# Side-chain replacements in a nanobody against a Dorea HNH nuclease domain-containing protein

The site on this target, an HNH nuclease domain-containing protein from Dorea, posed a problem of mixed chemistry. Isoleucine, leucine and methionine lay among lysines and acidic residues, so a binder had to cover hydrophobic surface without stranding charged groups away from water. Every structure and binding effect described here was computed rather than measured.

Target sequence: MEEAEFPKCRIYLPTARKLQSRNIKIRYKTLRDVSNRFISRKDVRKYIFEQKGKKCYLCGSEKDLQIDHIISVYKGAKEMISCDIINSYGNLMPICRKCNAQKSVEEL

Starting nanobody sequence: QVQLQESGGGLVQAGGSLRLSCAASGSIGKYAVMTWYRQAPGKQREWVATMLGDGSKFYASSVEGRFTLSRDNAKNTVYLQMNSLKPEDTAVYYCNLNQGHRSYWGQGTQVTVSS

The predicted pose of the binder on its target:
Amino acid sequence: MEEAEFPKCRIYLPTARKLQSRNIKIRYKTLRDVSNRFISRKDVRKYIFEQKGKKCYLCGSEKDLQIDHIISVYKGAKEMISCDIINSYGNLMPICRKCNAQKSVEEL
Amino acid sequence: QVQLQESGGGLVQAGGSLRLSCAASGSIGKYAVMTWYRQAPGKQREWVATMLGDGSKFYASSVEGRFTLSRDNAKNTVYLQMNSLKPEDTAVYYCNLNQGHRSYWGQGTQVTVSS
Repeated sequence: MEEAEFPKCRIYLPTARKLQSRNIKIRYKTLRDVSNRFISRKDVRKYIFEQKGKKCYLCGSEKDLQIDHIISVYKGAKEMISCDIINSYGNLMPICRKCNAQKSVEEL
Repeated sequence: QVQLQESGGGLVQAGGSLRLSCAASGSIGKYAVMTWYRQAPGKQREWVATMLGDGSKFYASSVEGRFTLSRDNAKNTVYLQMNSLKPEDTAVYYCNLNQGHRSYWGQGTQVTVSS
């Protein structure tokens, strides 16, 4: 039967208003803060690693795993992609610290 | 290295349909993310739709229900089927590939929807 639903990234109205700001710096800081809190949740981490495996999706390493946004938080803010999509199950993947650091550099 | 080529744009009347193609040459990774963006004159580039390597698909609310992603793995091509087109859909459409710490862009294809 159906498994537990993926946790929701809930945001309150003041945060929702900042995500619609015309200022990309405000949108990015806001989306980054919300997204970092979301992917740090124990239930989110447990769900992702149980369902998608405990290994880096880029190199296969099982060490120092984090959660990566396939569409980056910066792209989400820049292109005004909703927080619901950026923090959706389909956009989150296990990634090792090494690959995550390298990916961030290449996106700049 | 990967090169992307968009095709399928053109002029169409409101209510019409077009199918865009994004063909990739070179090696495409298992977890590559293919994204369509569009940009109208004088406006910021807008996210349209994304397909993950596992076939998961996501759409902007402005196009959901009208646009559909599909993929032909044998041809390394992602398609964007655009139905019920509106003048507001007029833009240059770009495909983007993210894989292996790299981001690749096509040159874009013009879609013009007349009323």

In the starting model, the binder's CDR1 loop placed Tyr31 on target Met93 and Val33 on target Ile70. In CDR2, Leu52 met target Gly90 and Phe58 met target Ile85. In CDR3, Asn96 hydrogen-bonded to target Lys75, and His101 lay against target Leu58, Cys99, Gln102 and Lys103. The binder's framework also took part, through Tyr37, Arg45 and Trp47.

Each design made one replacement in the template, meaning the best binder up to that point.

## p.Asn96Ile

The CDR3 replacement p.Asn96Ile underperformed the starting template in silico. The asparagine had hydrogen-bonded to target Lys75, and with isoleucine the binder could not be placed reliably. A hydrocarbon side chain offers a lysine amine no partner, which may explain the setback.

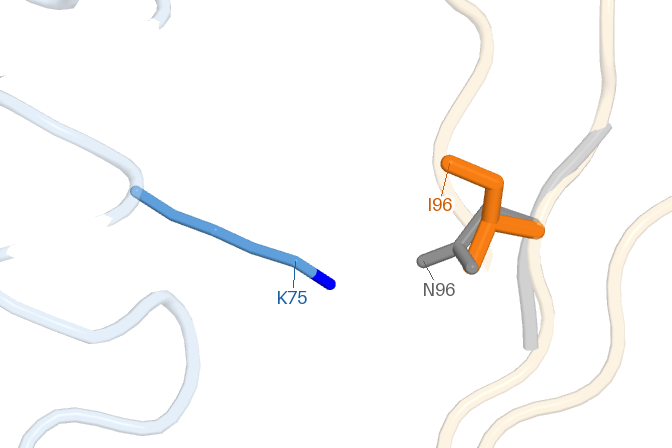
p.Asn96Ile overlaid on the template's pose, with the old side chain gray, the new one orange and target Lys75 blue. These views use one predicted model apiece and draw its polar contacts as dashes; the discussion ignores those that don't recur across predictions.

## p.Phe58Leu

In CDR2, p.Phe58Leu underperformed in silico. Phenylalanine had rested on target Ile85, whereas the leucine design had no dependable binding geometry. Leucine is also hydrophobic, so the ring's broad, flat face probably mattered.

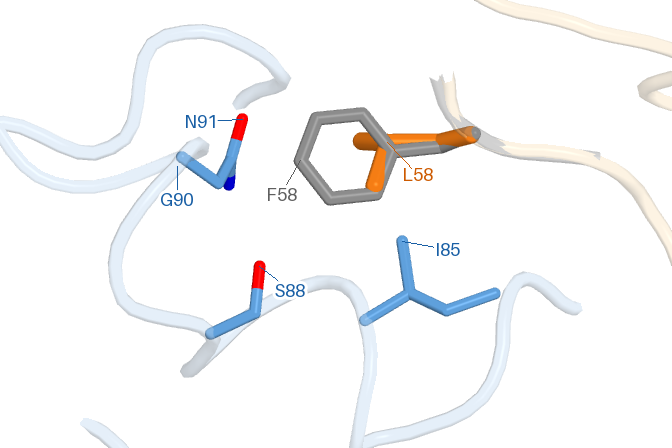
p.Phe58Leu overlaid on the template's pose, near target Ile85, Ser88, Gly90 and Asn91.

## p.Tyr31Val

The design with p.Tyr31Val in CDR1 underperformed the template in silico. Tyrosine had covered target Met93, and with valine the binder's placement became uncertain. Aromatic rings pair well with methionine, and a short, branched side chain was presumably a poor substitute.

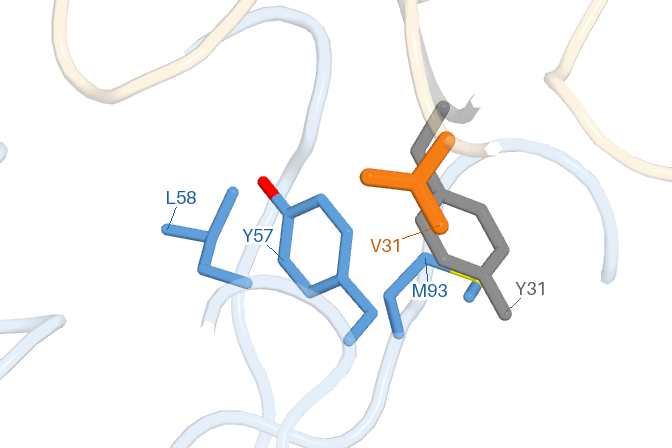
p.Tyr31Val beside target Tyr57, Leu58 and Met93.

## p.Asn98Glu

The CDR3 replacement p.Asn98Glu outperformed the template in silico by a wide margin. Asparagine had only grazed target Lys75, but glutamate, longer and negatively charged, formed a salt bridge with it. That pairing was the likely source of the gain, although binder His101 also acquired packing and a hydrogen bond with target Asp68. This design became the template.

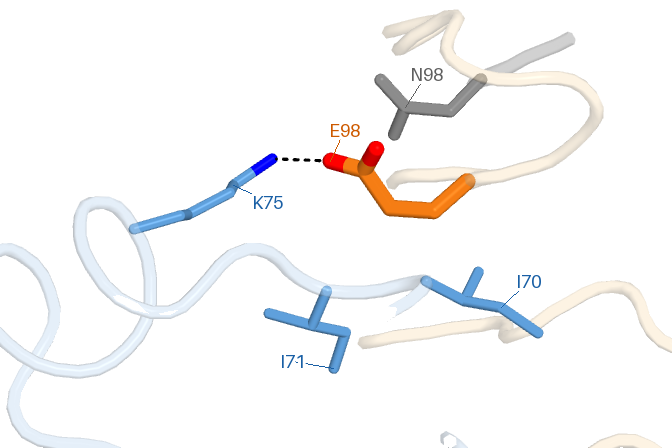
p.Asn98Glu with target Ile70, Ile71 and Lys75.

## p.Leu52Met

With p.Leu52Met in CDR2, the design outperformed the Glu98 template in silico. Leucine had touched target Gly90, and methionine kept that contact while extending to target Asn91. Its flexible, unbranched chain may have followed the surface more closely. Met52 was carried forward alongside Glu98.

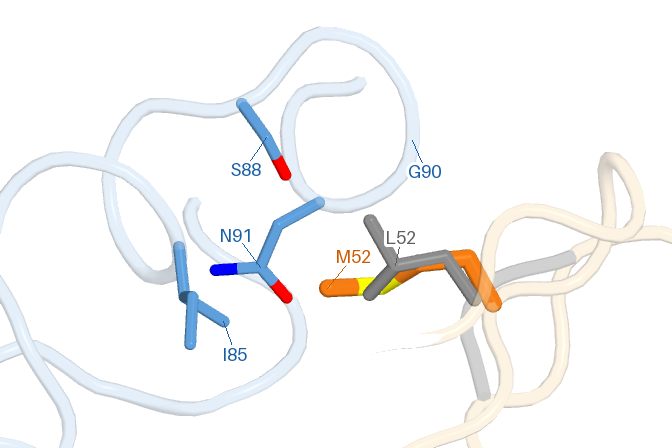
p.Leu52Met near target Ile85, Ser88, Gly90 and Asn91.

## p.Phe58Arg

In silico, the CDR2 replacement p.Phe58Arg greatly underperformed the template. Arginine still lay against target Ile85, while binder His101 lost its contact with target Ile95. A flexible, charged side chain probably made a poorer cover for isoleucine than the phenyl ring had.

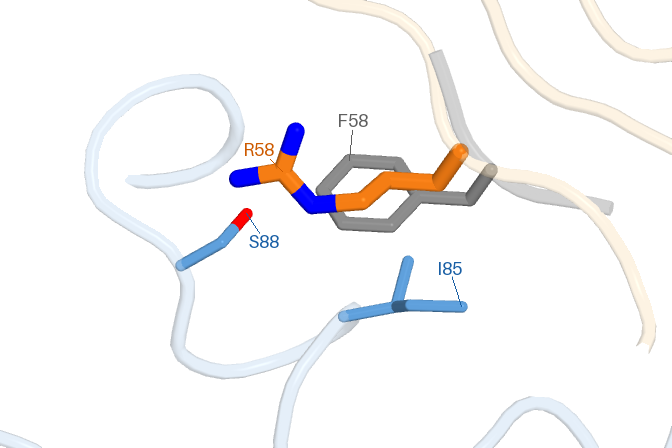
p.Phe58Arg beside target Ile85 and Ser88.

## p.Val33Tyr

The design carrying p.Val33Tyr in CDR1 underperformed severely in silico. In the template, valine nestled against target Ile70 and Ile71, but tyrosine yielded no trustworthy pose. The space beside those isoleucines was probably too tight for a phenol ring.

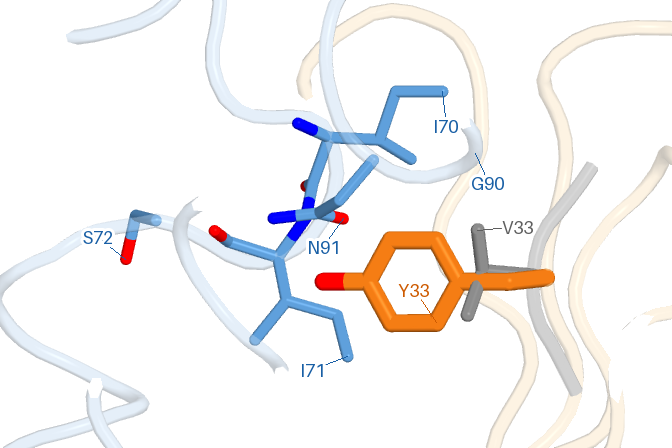
p.Val33Tyr overlaid on the template's pose, near target Ile70, Ile71, Ser72, Gly90 and Asn91.

## p.Phe58Tyr

In CDR2, p.Phe58Tyr roughly matched the template in silico and was not retained. Tyrosine preserved the packing against target Ile85, supporting the inference that this position needed an aromatic ring. Binder His101 again left target Ile95, so that loss alone was unlikely to explain the arginine result.

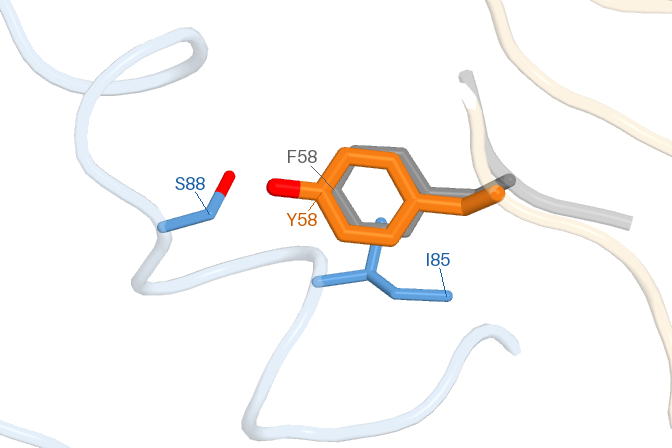
p.Phe58Tyr beside target Ile85 and Ser88.

## p.Asn96Leu

With p.Asn96Leu in CDR3, the design underperformed heavily in silico. Leucine could not supply asparagine's hydrogen bond to target Lys75, and no reliable complex emerged. Both isoleucine and leucine had now fared poorly here, which implicated lost polarity more than branching.

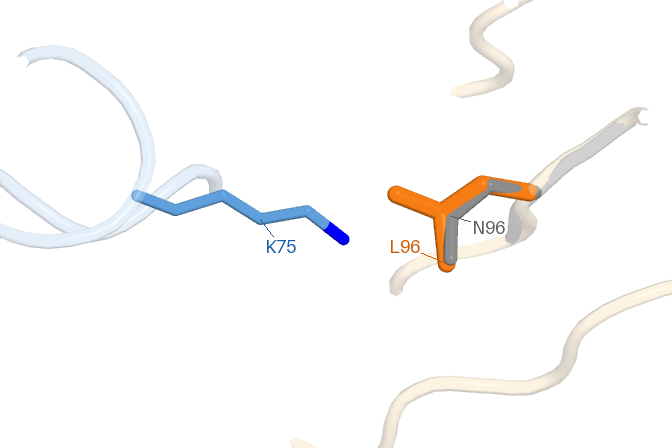
p.Asn96Leu overlaid on the template's pose, with target Lys75.

## p.Arg102Tyr

The CDR3 replacement p.Arg102Tyr performed about as well as the template in silico. Arginine had formed a salt bridge with target Glu106, whereas tyrosine found no lasting partner. Binder His101 gave up target Ile95 but gained target Gln102 and Glu106, perhaps in compensation. The template kept Arg102.

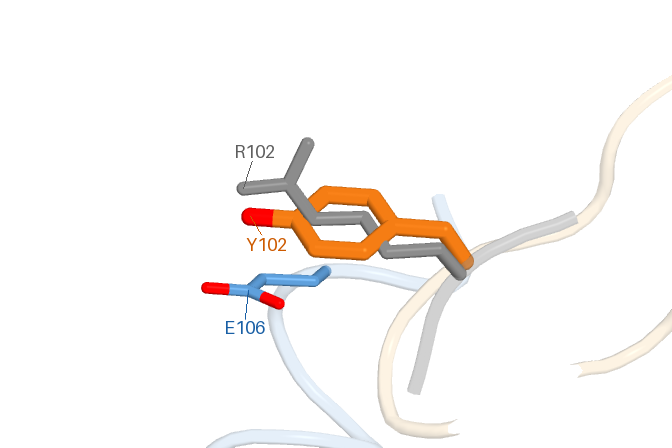
p.Arg102Tyr with target Glu106.

## p.His101Tyr

In silico, p.His101Tyr in CDR3 came out about level with the template. There, histidine contacted target Leu58, Ile95, Asn100 and Lys103 and hydrogen-bonded to the backbone of target Cys99 and Lys103. Tyrosine lay against target Leu58, Gln102, Lys103 and Glu106 without those bonds. The larger ring's packing may have offset their loss, but it was not adopted.

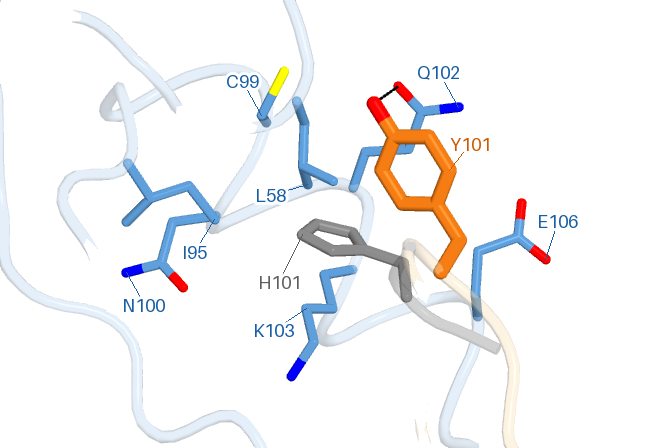
p.His101Tyr among target Leu58, Ile95, Cys99, Asn100, Gln102, Lys103 and Glu106.

## p.Asp54Tyr

The CDR2 design p.Asp54Tyr underperformed in silico by a large margin. Aspartate had merely brushed target Tyr89 and Gly90. Tyrosine packed against target Lys52 and Tyr89, and binder Ser56 gained a hydrogen bond to target Glu3. These added contacts did not explain the decline. Aspartate, flanked by glycines, may have been supporting the turn of the binder's loop.

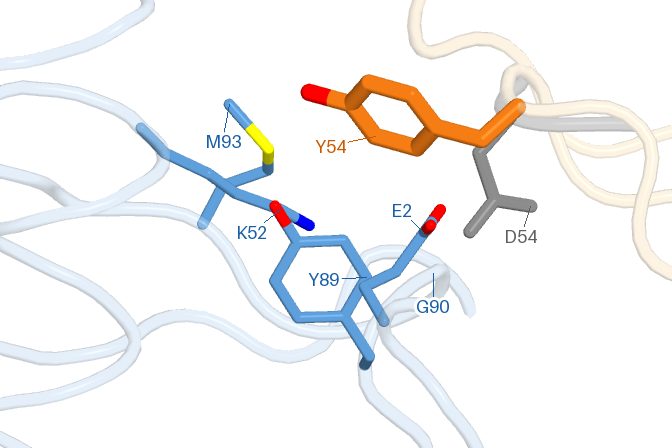
p.Asp54Tyr near target Glu2, Lys52, Tyr89, Gly90 and Met93.

## p.Gly100Pro

In CDR3, p.Gly100Pro underperformed the template in silico. Glycine had scarcely reached target Leu58, while proline pressed against target Tyr57 and Leu58. Binder His101 exchanged target Ile95 for packing and a hydrogen bond with target Glu106. Proline's restricted backbone may have cost more than the new contacts returned.

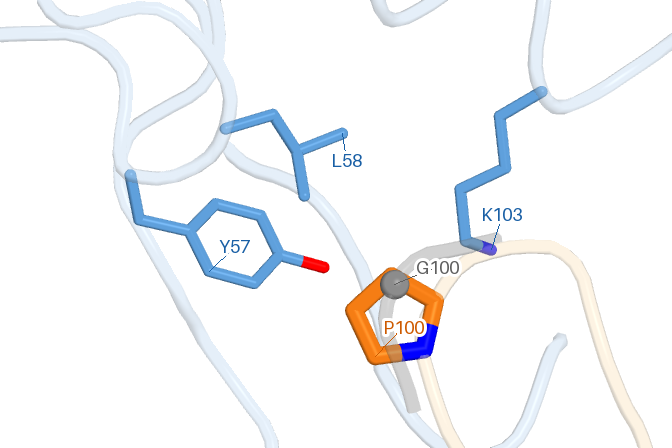
p.Gly100Pro beside target Tyr57, Leu58 and Lys103.

## p.His101Gln

The design with p.His101Gln in CDR3 was on a par with the template in silico and was set aside. Glutamine retained histidine's contacts with target Leu58 and Lys103 and its hydrogen bond to the target Cys99 backbone. It lacked the others, which suggested that they had contributed little.

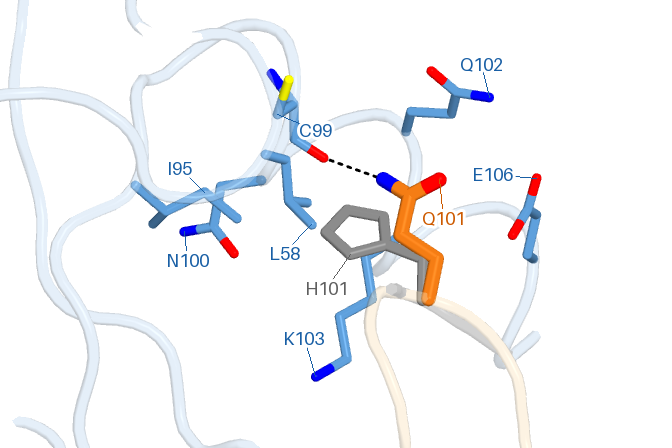
p.His101Gln among target Leu58, Ile95, Cys99, Asn100, Gln102, Lys103 and Glu106.

## p.Ser103Tyr

The CDR3 replacement p.Ser103Tyr greatly underperformed in silico. Serine had hydrogen-bonded to target Lys75, and the tyrosine design could not be positioned with confidence. Both carry a hydroxyl, but tyrosine holds it much farther out, on a ring that probably crowded the lysine's surroundings.

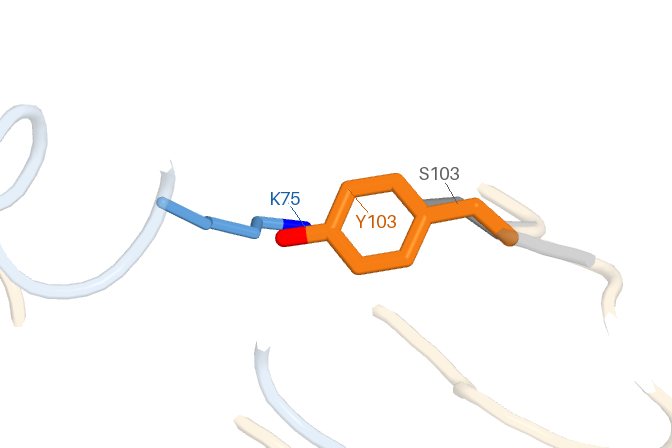
p.Ser103Tyr overlaid on the template's pose, with target Lys75.

## p.Asp54Val

With p.Asp54Val in CDR2, the design underperformed severely in silico. Its pose was unresolved, which aspartate's faint contacts with target Tyr89 and Gly90 could hardly explain. Aspartate suits tight turns better than valine or tyrosine does, so a role in loop shape remained plausible.

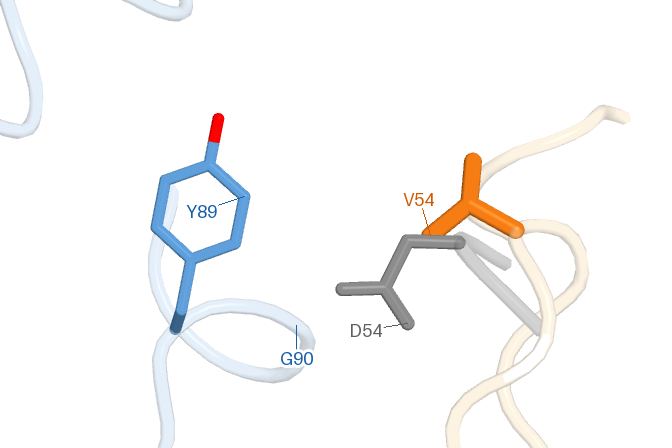
p.Asp54Val overlaid on the template's pose, near target Tyr89 and Gly90.

## p.Tyr31Leu

In silico, p.Tyr31Leu in CDR1 underperformed the template by a wide margin. Leucine kept tyrosine's contact with target Met93 and added target Tyr57, while binder His101 lost target Ile95. The contacts gave no clear cause, but the valine and leucine results together suggested a need for tyrosine's ring or hydroxyl.

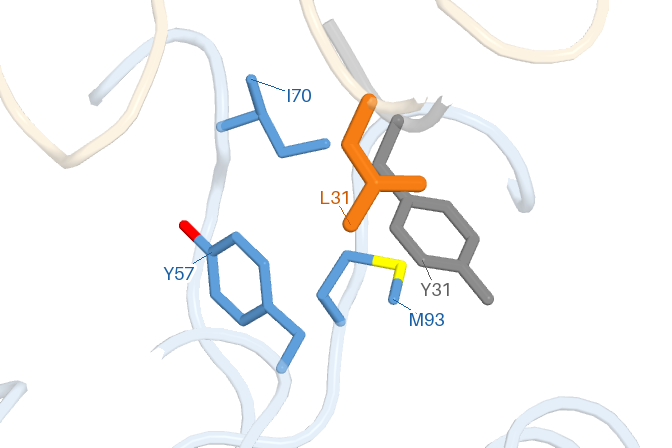
p.Tyr31Leu beside target Tyr57, Ile70 and Met93.

## p.His101Lys

The design with p.His101Lys in CDR3 outperformed the template in silico and replaced it. Lysine gave up histidine's contacts with target Leu58, Ile95, Cys99 and Lys103 and formed a salt bridge with target Asp68. It still packed against target Asn100, now hydrogen-bonding to that residue's side chain and backbone, and its own backbone bonded to that of target Val105.

Nearby, binder Arg102 gained a salt bridge with target Glu107, and binder Ser103 gained hydrogen bonds to target Glu106 and the Val105 backbone. Since tyrosine and glutamine had made little difference, a positive charge on a long side chain probably helped settle CDR3 along this target strand.

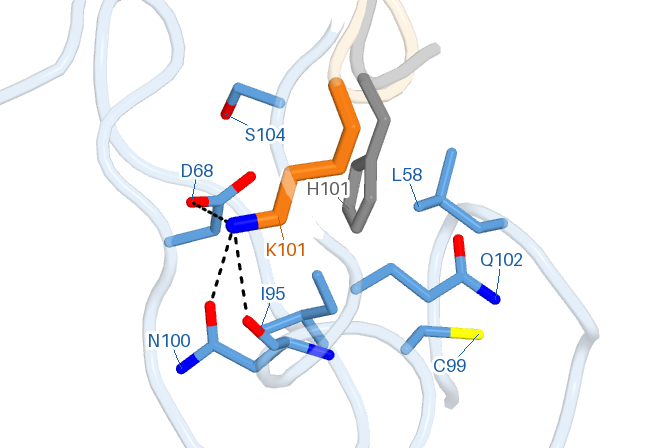
p.His101Lys among target Leu58, Asp68, Ile95, Cys99, Asn100, Gln102 and Ser104.

## The design with p.Leu52Met, p.Asn98Glu and p.His101Lys

The best design overall combined p.Leu52Met, p.Asn98Glu and p.His101Lys. It far outperformed the starting nanobody in silico, and its interface was predicted with confidence.

Final sequence: QVQLQESGGGLVQAGGSLRLSCAASGSIGKYAVMTWYRQAPGKQREWVATMMGDGSKFYASSVEGRFTLSRDNAKNTVYLQMNSLKPEDTAVYYCNLEQGKRSYWGQGTQVTVSS

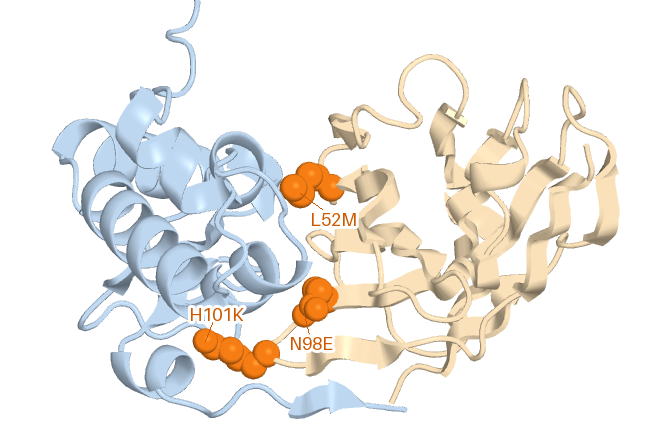
The whole final complex, with the target pale blue, the binder pale orange and the side chains that differ from the start as orange spheres.

## What the target wanted from a binder

The predictions favored a CDR3 that matched the target's charges: glutamate at binder position 98 for target Lys75, and lysine at 101 for target Asp68. Small polar residues were preferred at binder positions 96 and 103, near target Lys75. Binder residues 101 to 105 ran along the target's Val105 to Glu107 strand, although Arg102 had been replaceable in an earlier template.

For packing, the models favored tyrosine at binder position 31 over target Met93, compact valine at 33 against target Ile70 and Ile71, methionine at 52 across target Gly90 and Asn91, and phenylalanine or tyrosine at 58 on target Ile85. In the binder's framework, Tyr37 and Arg45 met target Glu79 and Trp47 covered target Ile81 and Ile85. These were never varied, so the cost of Arg45 lying near the like-charged target Lys78 remained unknown.

The predictions argued against aliphatic replacements at binder positions 31 and 96, leucine or arginine at 58, bulky rings at 33 and 103, proline at 100, and hydrophobic substitutes for Asp54. Added contact alone was a poor guide, and the largest predicted gain came with pairing a target charge.